# A nanobody against a Sulfurospirillum acyltransferase

## Sequences and site

Target acyltransferase: MKIVRITKNDLPKLSTLFTEFIGTKSNLGKMSSSLDSIMANPNYSVLGAKIEDDLIGSAMGIICFDLVGECQSFMVIENVVVATHARSKGVGRALMSALEAEALKANCRYIMLVSSISRVDAHEFYKSLGYETDGFKGFKKYMV

Starting nanobody: EVQLVESGGGLVQAGGSLRLSCVASGIDVEYSLLAWYRQPPGNERDWVATIIVDYIKYADSVKGRFTVSRDNAKNTLYLQMNSLEPEDTATYYCWDQSNKIWGQGTLVTVSS

Residues are numbered sequentially along each chain, without an antibody numbering scheme. All structures and binding effects here are computed estimates, and only experiments could confirm them.

The site centers on a target helix that presents Arg93, Ala94, Ser97, Glu100, Ala101, Leu104 and Lys105, with loop residue Asn107 beyond it and Leu129 on another helix. The nanobody meets it with Tyr31 of CDR1, several CDR2 residues and Ser98 of CDR3. Each round tests an edit on the parent, the best design up to that point.

## CDR1 and CDR2 along the main helix

Round 1 makes V53P in CDR2, where the valine rests against target Ser97. The edit is predicted to weaken binding sharply, and no reliable pose emerges. Proline restricts the backbone and lacks an amide hydrogen, so it may distort the loop.

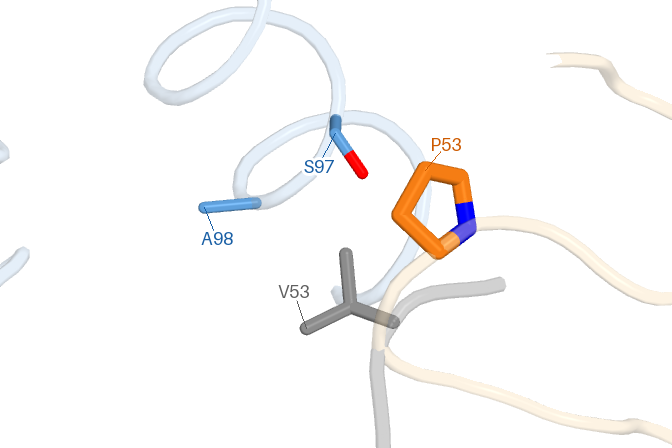
V53P near target Ser97 and Ala98, with the old side chain in gray, the new one in orange and target residues in blue. Only one of the repeated predictions is pictured each time, with dashes for its possible hydrogen bonds; a bond that most other predictions lack is treated as absent in the text.

In round 2, Y31H replaces a tyrosine that lies against target Arg93, Ala94 and Ser97 and hydrogen-bonds to Ser97 through its backbone. Predicted binding is essentially unchanged. Histidine touches the same residues and also hydrogen-bonds to Ser97, while binder Lys100 gains a salt bridge to target Glu132. The smaller ring appears to be an adequate substitute, but the parent stays.

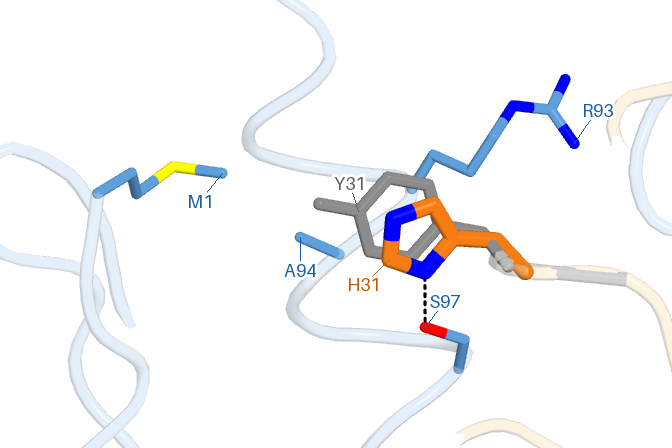
Y31H with target Met1, Arg93, Ala94 and Ser97.

Round 3 tests I52T at the center of the interface, where the isoleucine contacts target Ser97, Glu100, Ala101 and Leu104. Binding is predicted to weaken greatly, and the complex cannot be modelled with confidence. Threonine probably puts a hydroxyl where the helix needs a nonpolar partner.

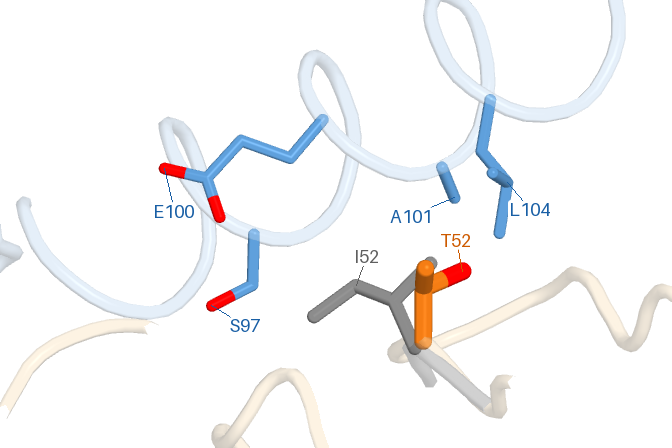
I52T laid onto the parent's pose, with target Ser97, Glu100, Ala101 and Leu104.

Round 4 introduces Y55E, removing a ring that lies on target Leu104 and Lys105. The prediction is much weaker binding, with no dependable pose. Glutamate could in principle pair with the lysine, but that seems a poor exchange for a ring that can cover the leucine and the lysine's hydrocarbon stem.

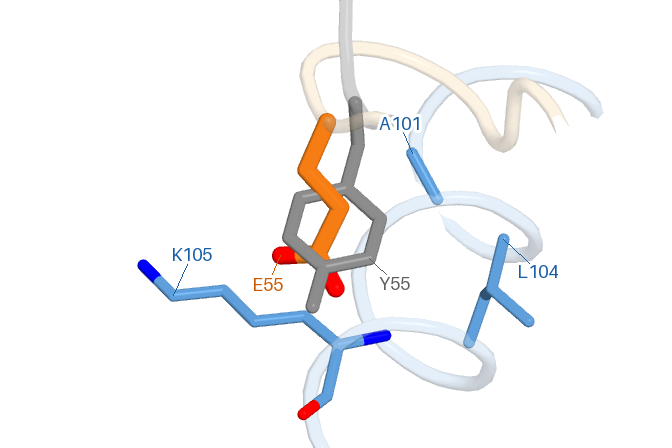
Y55E laid onto the parent's pose, with target Ala101, Leu104 and Lys105.

The round 5 edit, K57Y, replaces a lysine that leans on target Leu104 and hydrogen-bonds to Asn107. It is predicted to weaken binding severely and leaves the pose uncertain. A rigid ring probably cannot reproduce the lysine's combination of a flexible nonpolar stem and a hydrogen-bonding tip.

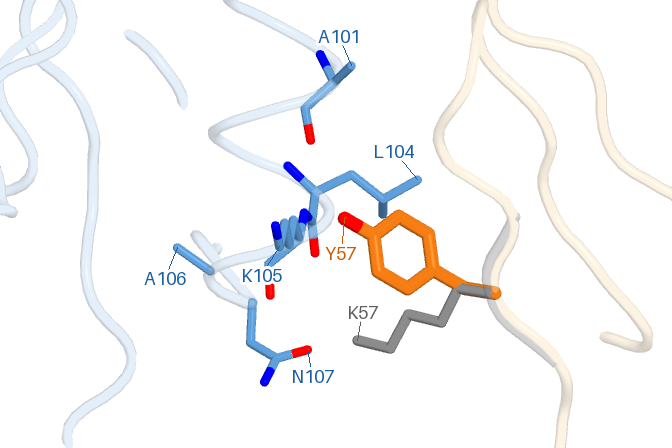
K57Y laid onto the parent's pose, with target Leu104, Lys105 and Asn107 among the residues drawn.

Round 6 returns to the tyrosine over target Leu104 and Lys105 with Y55W. Predicted binding weakens, though less than with glutamate, and the placement is again unreliable. Aromatic character alone seems insufficient, perhaps because the larger indole fits poorly.

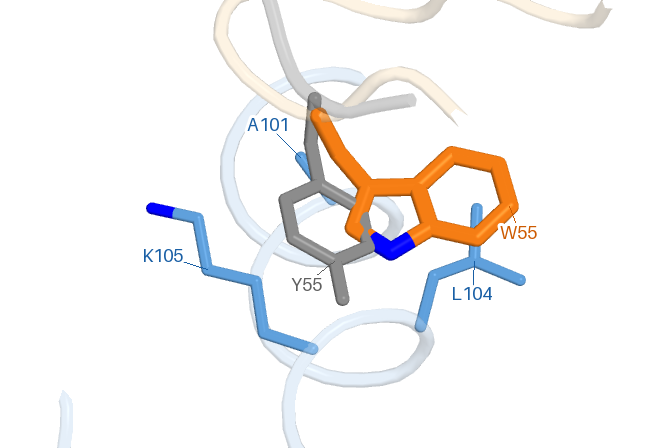
Y55W with target Ala101, Leu104 and Lys105.

In round 7, I56T alters a CDR2 residue that has no lasting contact with the target. Binding is predicted to stay about level, and the edit is not kept. Threonine makes no steady contact either, which likely explains why a substitution so costly at position 52 is tolerated here.

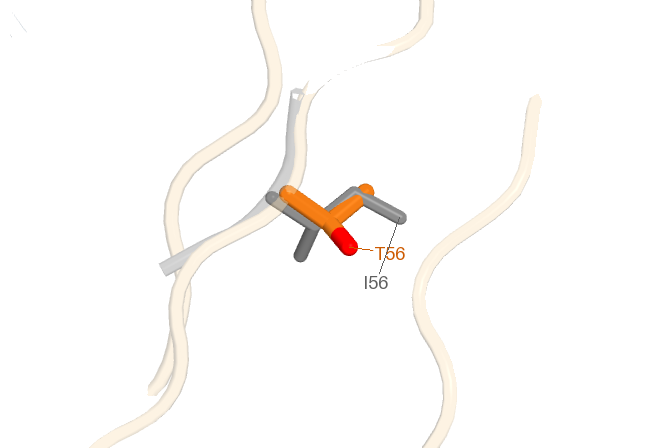
I56T, with no target residue close enough to be drawn.

Round 8 applies Y55D to the tyrosine that covers target Leu104 and Lys105. A large weakening of binding is predicted, and no credible pose is found. Short, charged aspartate offers little nonpolar surface. Together with glutamate and tryptophan, it suggests that this spot needs a ring of about tyrosine's size.

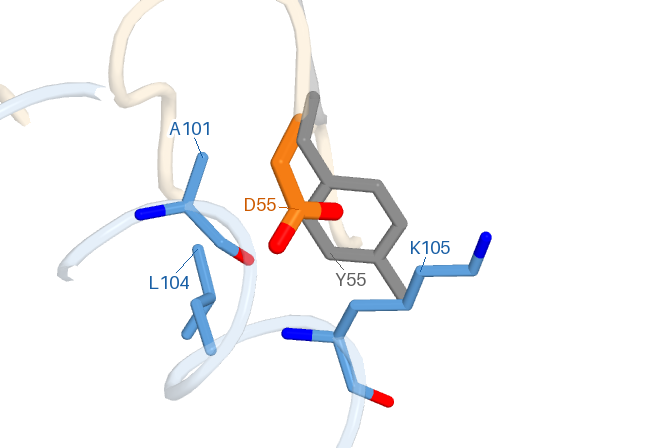
Y55D laid onto the parent's pose, with target Ala101, Leu104 and Lys105.

## The margins of the interface

Round 9 makes N99S in CDR3, where the asparagine does not steadily touch the target. The edit has no clear effect on predicted binding. Serine likewise stays out of contact, so the target probably has little to distinguish between these small polar residues.

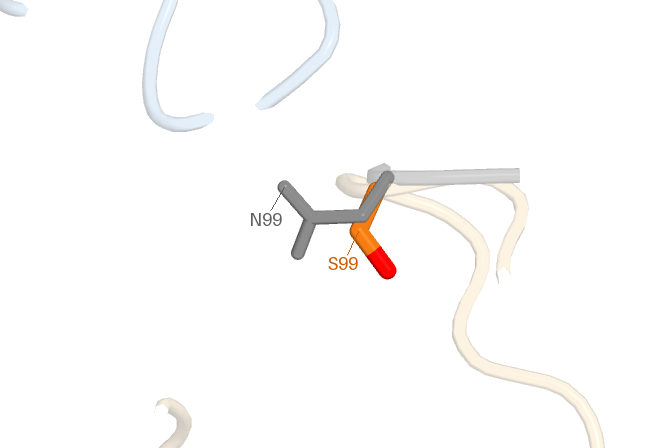
N99S, with no target residue near enough to appear.

In round 10, L33Y enlarges a CDR1 residue that only grazes target Glu100. Binding is predicted to remain much the same. Tyr33 reaches target Leu104, but binder Thr50 loses its contact there, and binder Tyr31 trades target Arg93 and Ser97 for Met1 and Ile3. Binder Asp54 also comes close to the like-charged target Glu102. Gains and losses appear to cancel, and the starting design remains the parent.

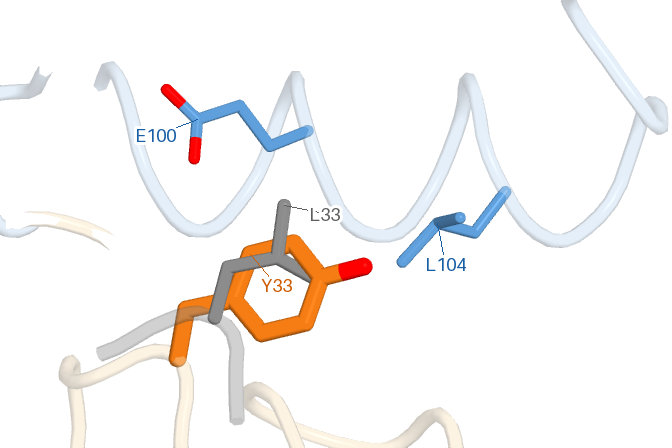
L33Y with target Glu100 and Leu104.

## The surfaces around target Ser97 and Leu104

Round 11 tests V53Y, replacing the valine whose only partner is target Ser97. The edit is predicted to strengthen binding greatly, and this design becomes the parent. Tyr53 keeps the Ser97 contact and extends to target Ala98 and to Ile3 on a neighboring strand. Binder Tyr31 loses its backbone hydrogen bond to Ser97, and binder Ser98 stops packing against target Leu129. The ring probably outweighs these losses by covering nonpolar surface that valine could not reach.

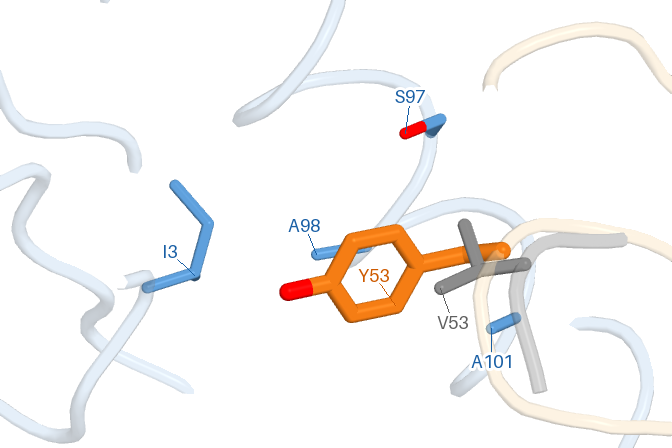
V53Y with target Ile3, Ser97, Ala98 and Ala101.

Round 12 introduces Y31R, where the tyrosine still contacts target Arg93, Ala94 and Ser97. Weaker binding is predicted, so the edit is dropped. The nanobody adopts a different pose, in which Arg31 has no steady partner. Since histidine was tolerated, the cause may be the loss of a ring or a positive charge brought near target Arg93.

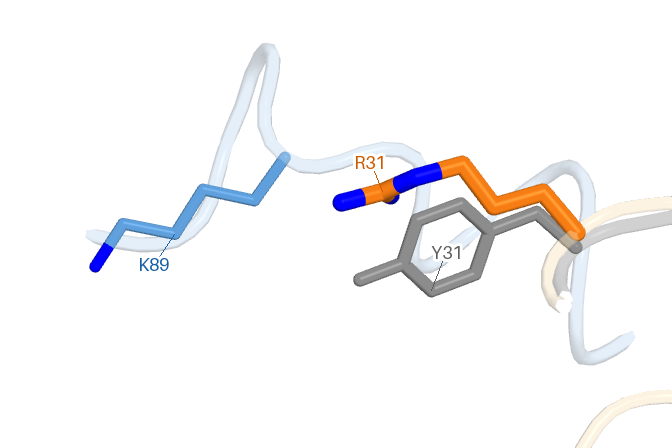
Y31R with the parent laid onto the new pose, showing target Lys89.

In round 13, T50M lengthens a CDR2 side chain that sits against target Leu104. Binding is predicted to weaken drastically, and the model yields no trustworthy pose. Methionine suits leucine chemically, but binder residues 52, 55 and 57 already surround Leu104, so there may be no room for it.

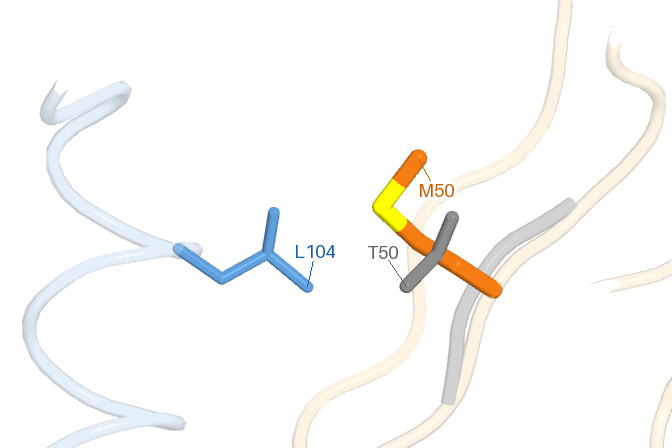
T50M laid onto the parent's pose, with target Leu104.

## CDR3 and CDR2 on either side of target Glu100

Round 14 makes S98W, replacing a CDR3 serine that hydrogen-bonds to the backbone of target Leu129. Predicted binding hardly changes, and the parent is retained. Trp98 preserves that bond, adds one to target Glu100, and packs against Arg93, Ser97, Glu100 and Leu129. Elsewhere, binder Thr50 and Lys57 lose their packing on target Leu104, and binder Tyr31 exchanges target Ser97 for Met1. The bulky indole may win its contacts at the expense of the CDR2 fit.

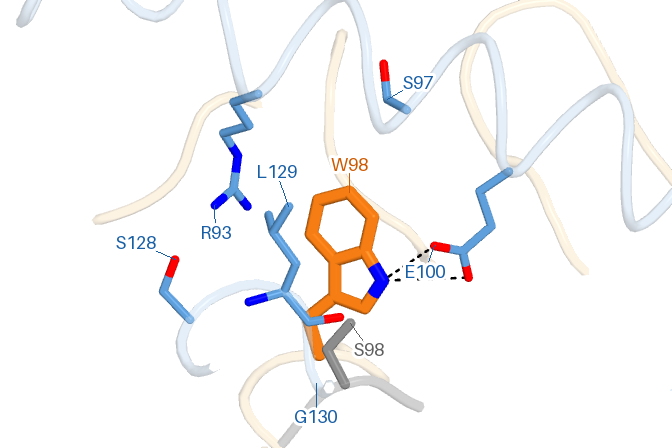
S98W with target Arg93, Ser97, Glu100 and Leu129 among the residues drawn.

Round 15 applies I52V to the isoleucine facing target Ser97, Glu100, Ala101 and Leu104. This edit is predicted to strengthen binding and joins V53Y in the parent. Valine touches the same residues, and binder Ser98 regains its packing on target Leu129. The contacts explain little, though a smaller side chain may let the surfaces settle closer. Valine and threonine are similar in shape, so their opposite outcomes, albeit on different parents, point to a need for nonpolar character.

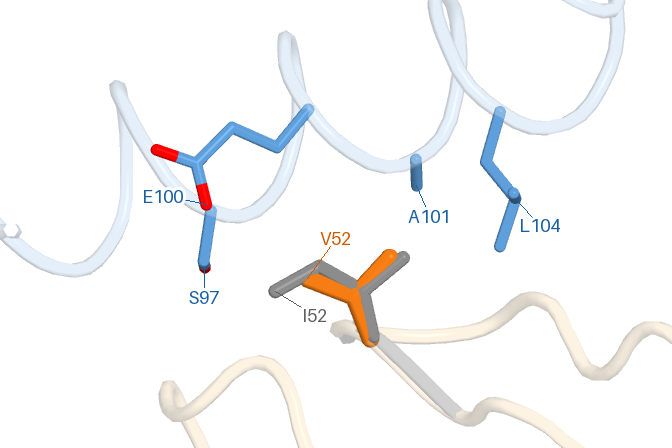
I52V with target Ser97, Glu100, Ala101 and Leu104.

In round 16, S98Y replaces the serine that now both packs on target Leu129 and hydrogen-bonds to its backbone. Stronger binding is predicted, and the edit is carried forward. Tyr98 gives up the backbone bond but hydrogen-bonds to target Glu100 and lies against both Glu100 and Leu129, while binder Tyr31 loses contact with target Ser97. Tryptophan also bonded to Glu100, so tyrosine's advantage may lie in doing so without pulling binder Thr50 and Lys57 off Leu104. The tryptophan was tested before I52V, however, which limits the comparison.

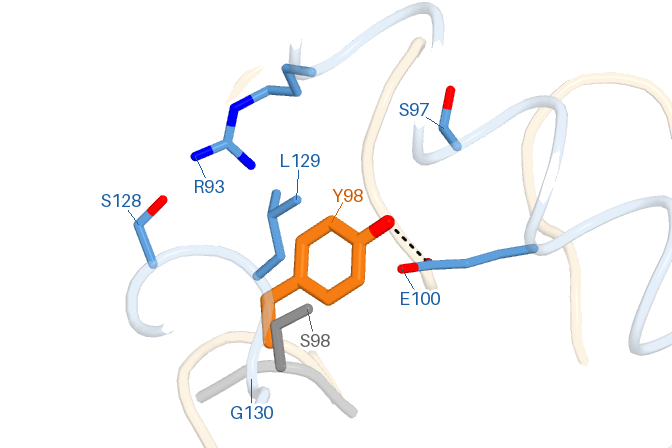
S98Y with target Arg93, Ser97, Glu100 and Leu129 among the residues drawn.

Round 17 tests K57V at the lysine that spans target Leu104 and Asn107. It is predicted to weaken binding and is not adopted. The pose changes, leaving Val57 against target Ala101 and Lys105. Both valine and tyrosine fare worse here, which suggests that the lysine's reach to Asn107 helps orient the nanobody.

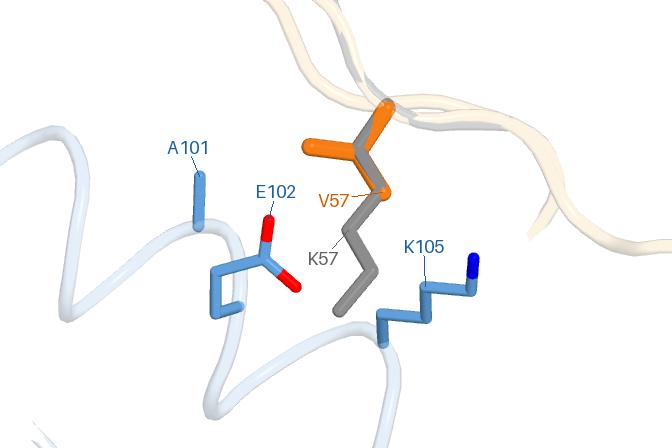
K57V with the parent laid onto the new pose, showing target Ala101, Glu102 and Lys105.

## The resulting complex

The best design carries I52V/V53Y/S98Y. It is predicted to bind far more strongly than the starting nanobody, and its interface is modelled with confidence.

Final nanobody: EVQLVESGGGLVQAGGSLRLSCVASGIDVEYSLLAWYRQPPGNERDWVATIVYDYIKYADSVKGRFTVSRDNAKNTLYLQMNSLEPEDTATYYCWDQYNKIWGQGTLVTVSS

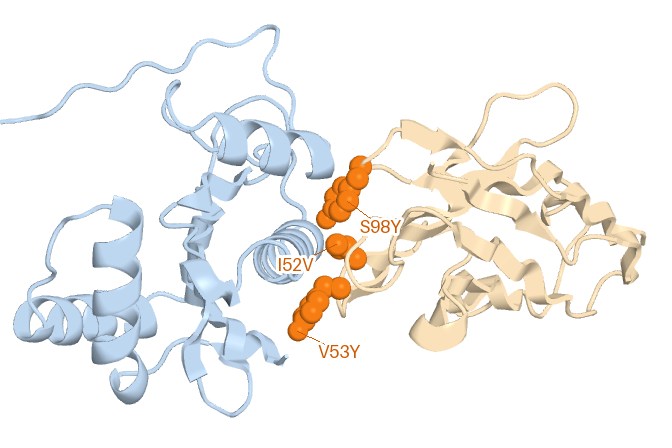
The final complex, with the target in pale blue, the binder in pale orange and the side chains that differ from the start as orange spheres.

## What the target wants from a binder

The predictions favor a compact nonpolar residue at the center of the helix, flanked by tyrosines. Binder Val52 sits against target Ser97, Glu100 and Ala101, while Tyr53, the source of the largest predicted gain, reaches Ile3, Ser97 and Ala98. Binder Tyr55 covers target Ala101, Leu104 and Lys105, and Tyr98 packs on Leu129 and hydrogen-bonds to Glu100.

At one end of the site, the models prefer a small binder Thr50 against target Leu104 and a long Lys57 bonded to Asn107. At the other, binder position 31 takes a ring, tyrosine or histidine, beside target Arg93 and Ala94. Binder positions 33, 56 and 99 tolerate the edits tried, with no predicted benefit.

The computed results argue against arginine at binder position 31, a long side chain at 50, a polar one at 52, proline at 53, acids or tryptophan at 55, and tyrosine or valine at 57. Added bulk appears to help only where it reaches new target surface while leaving the packing around Leu104 largely intact.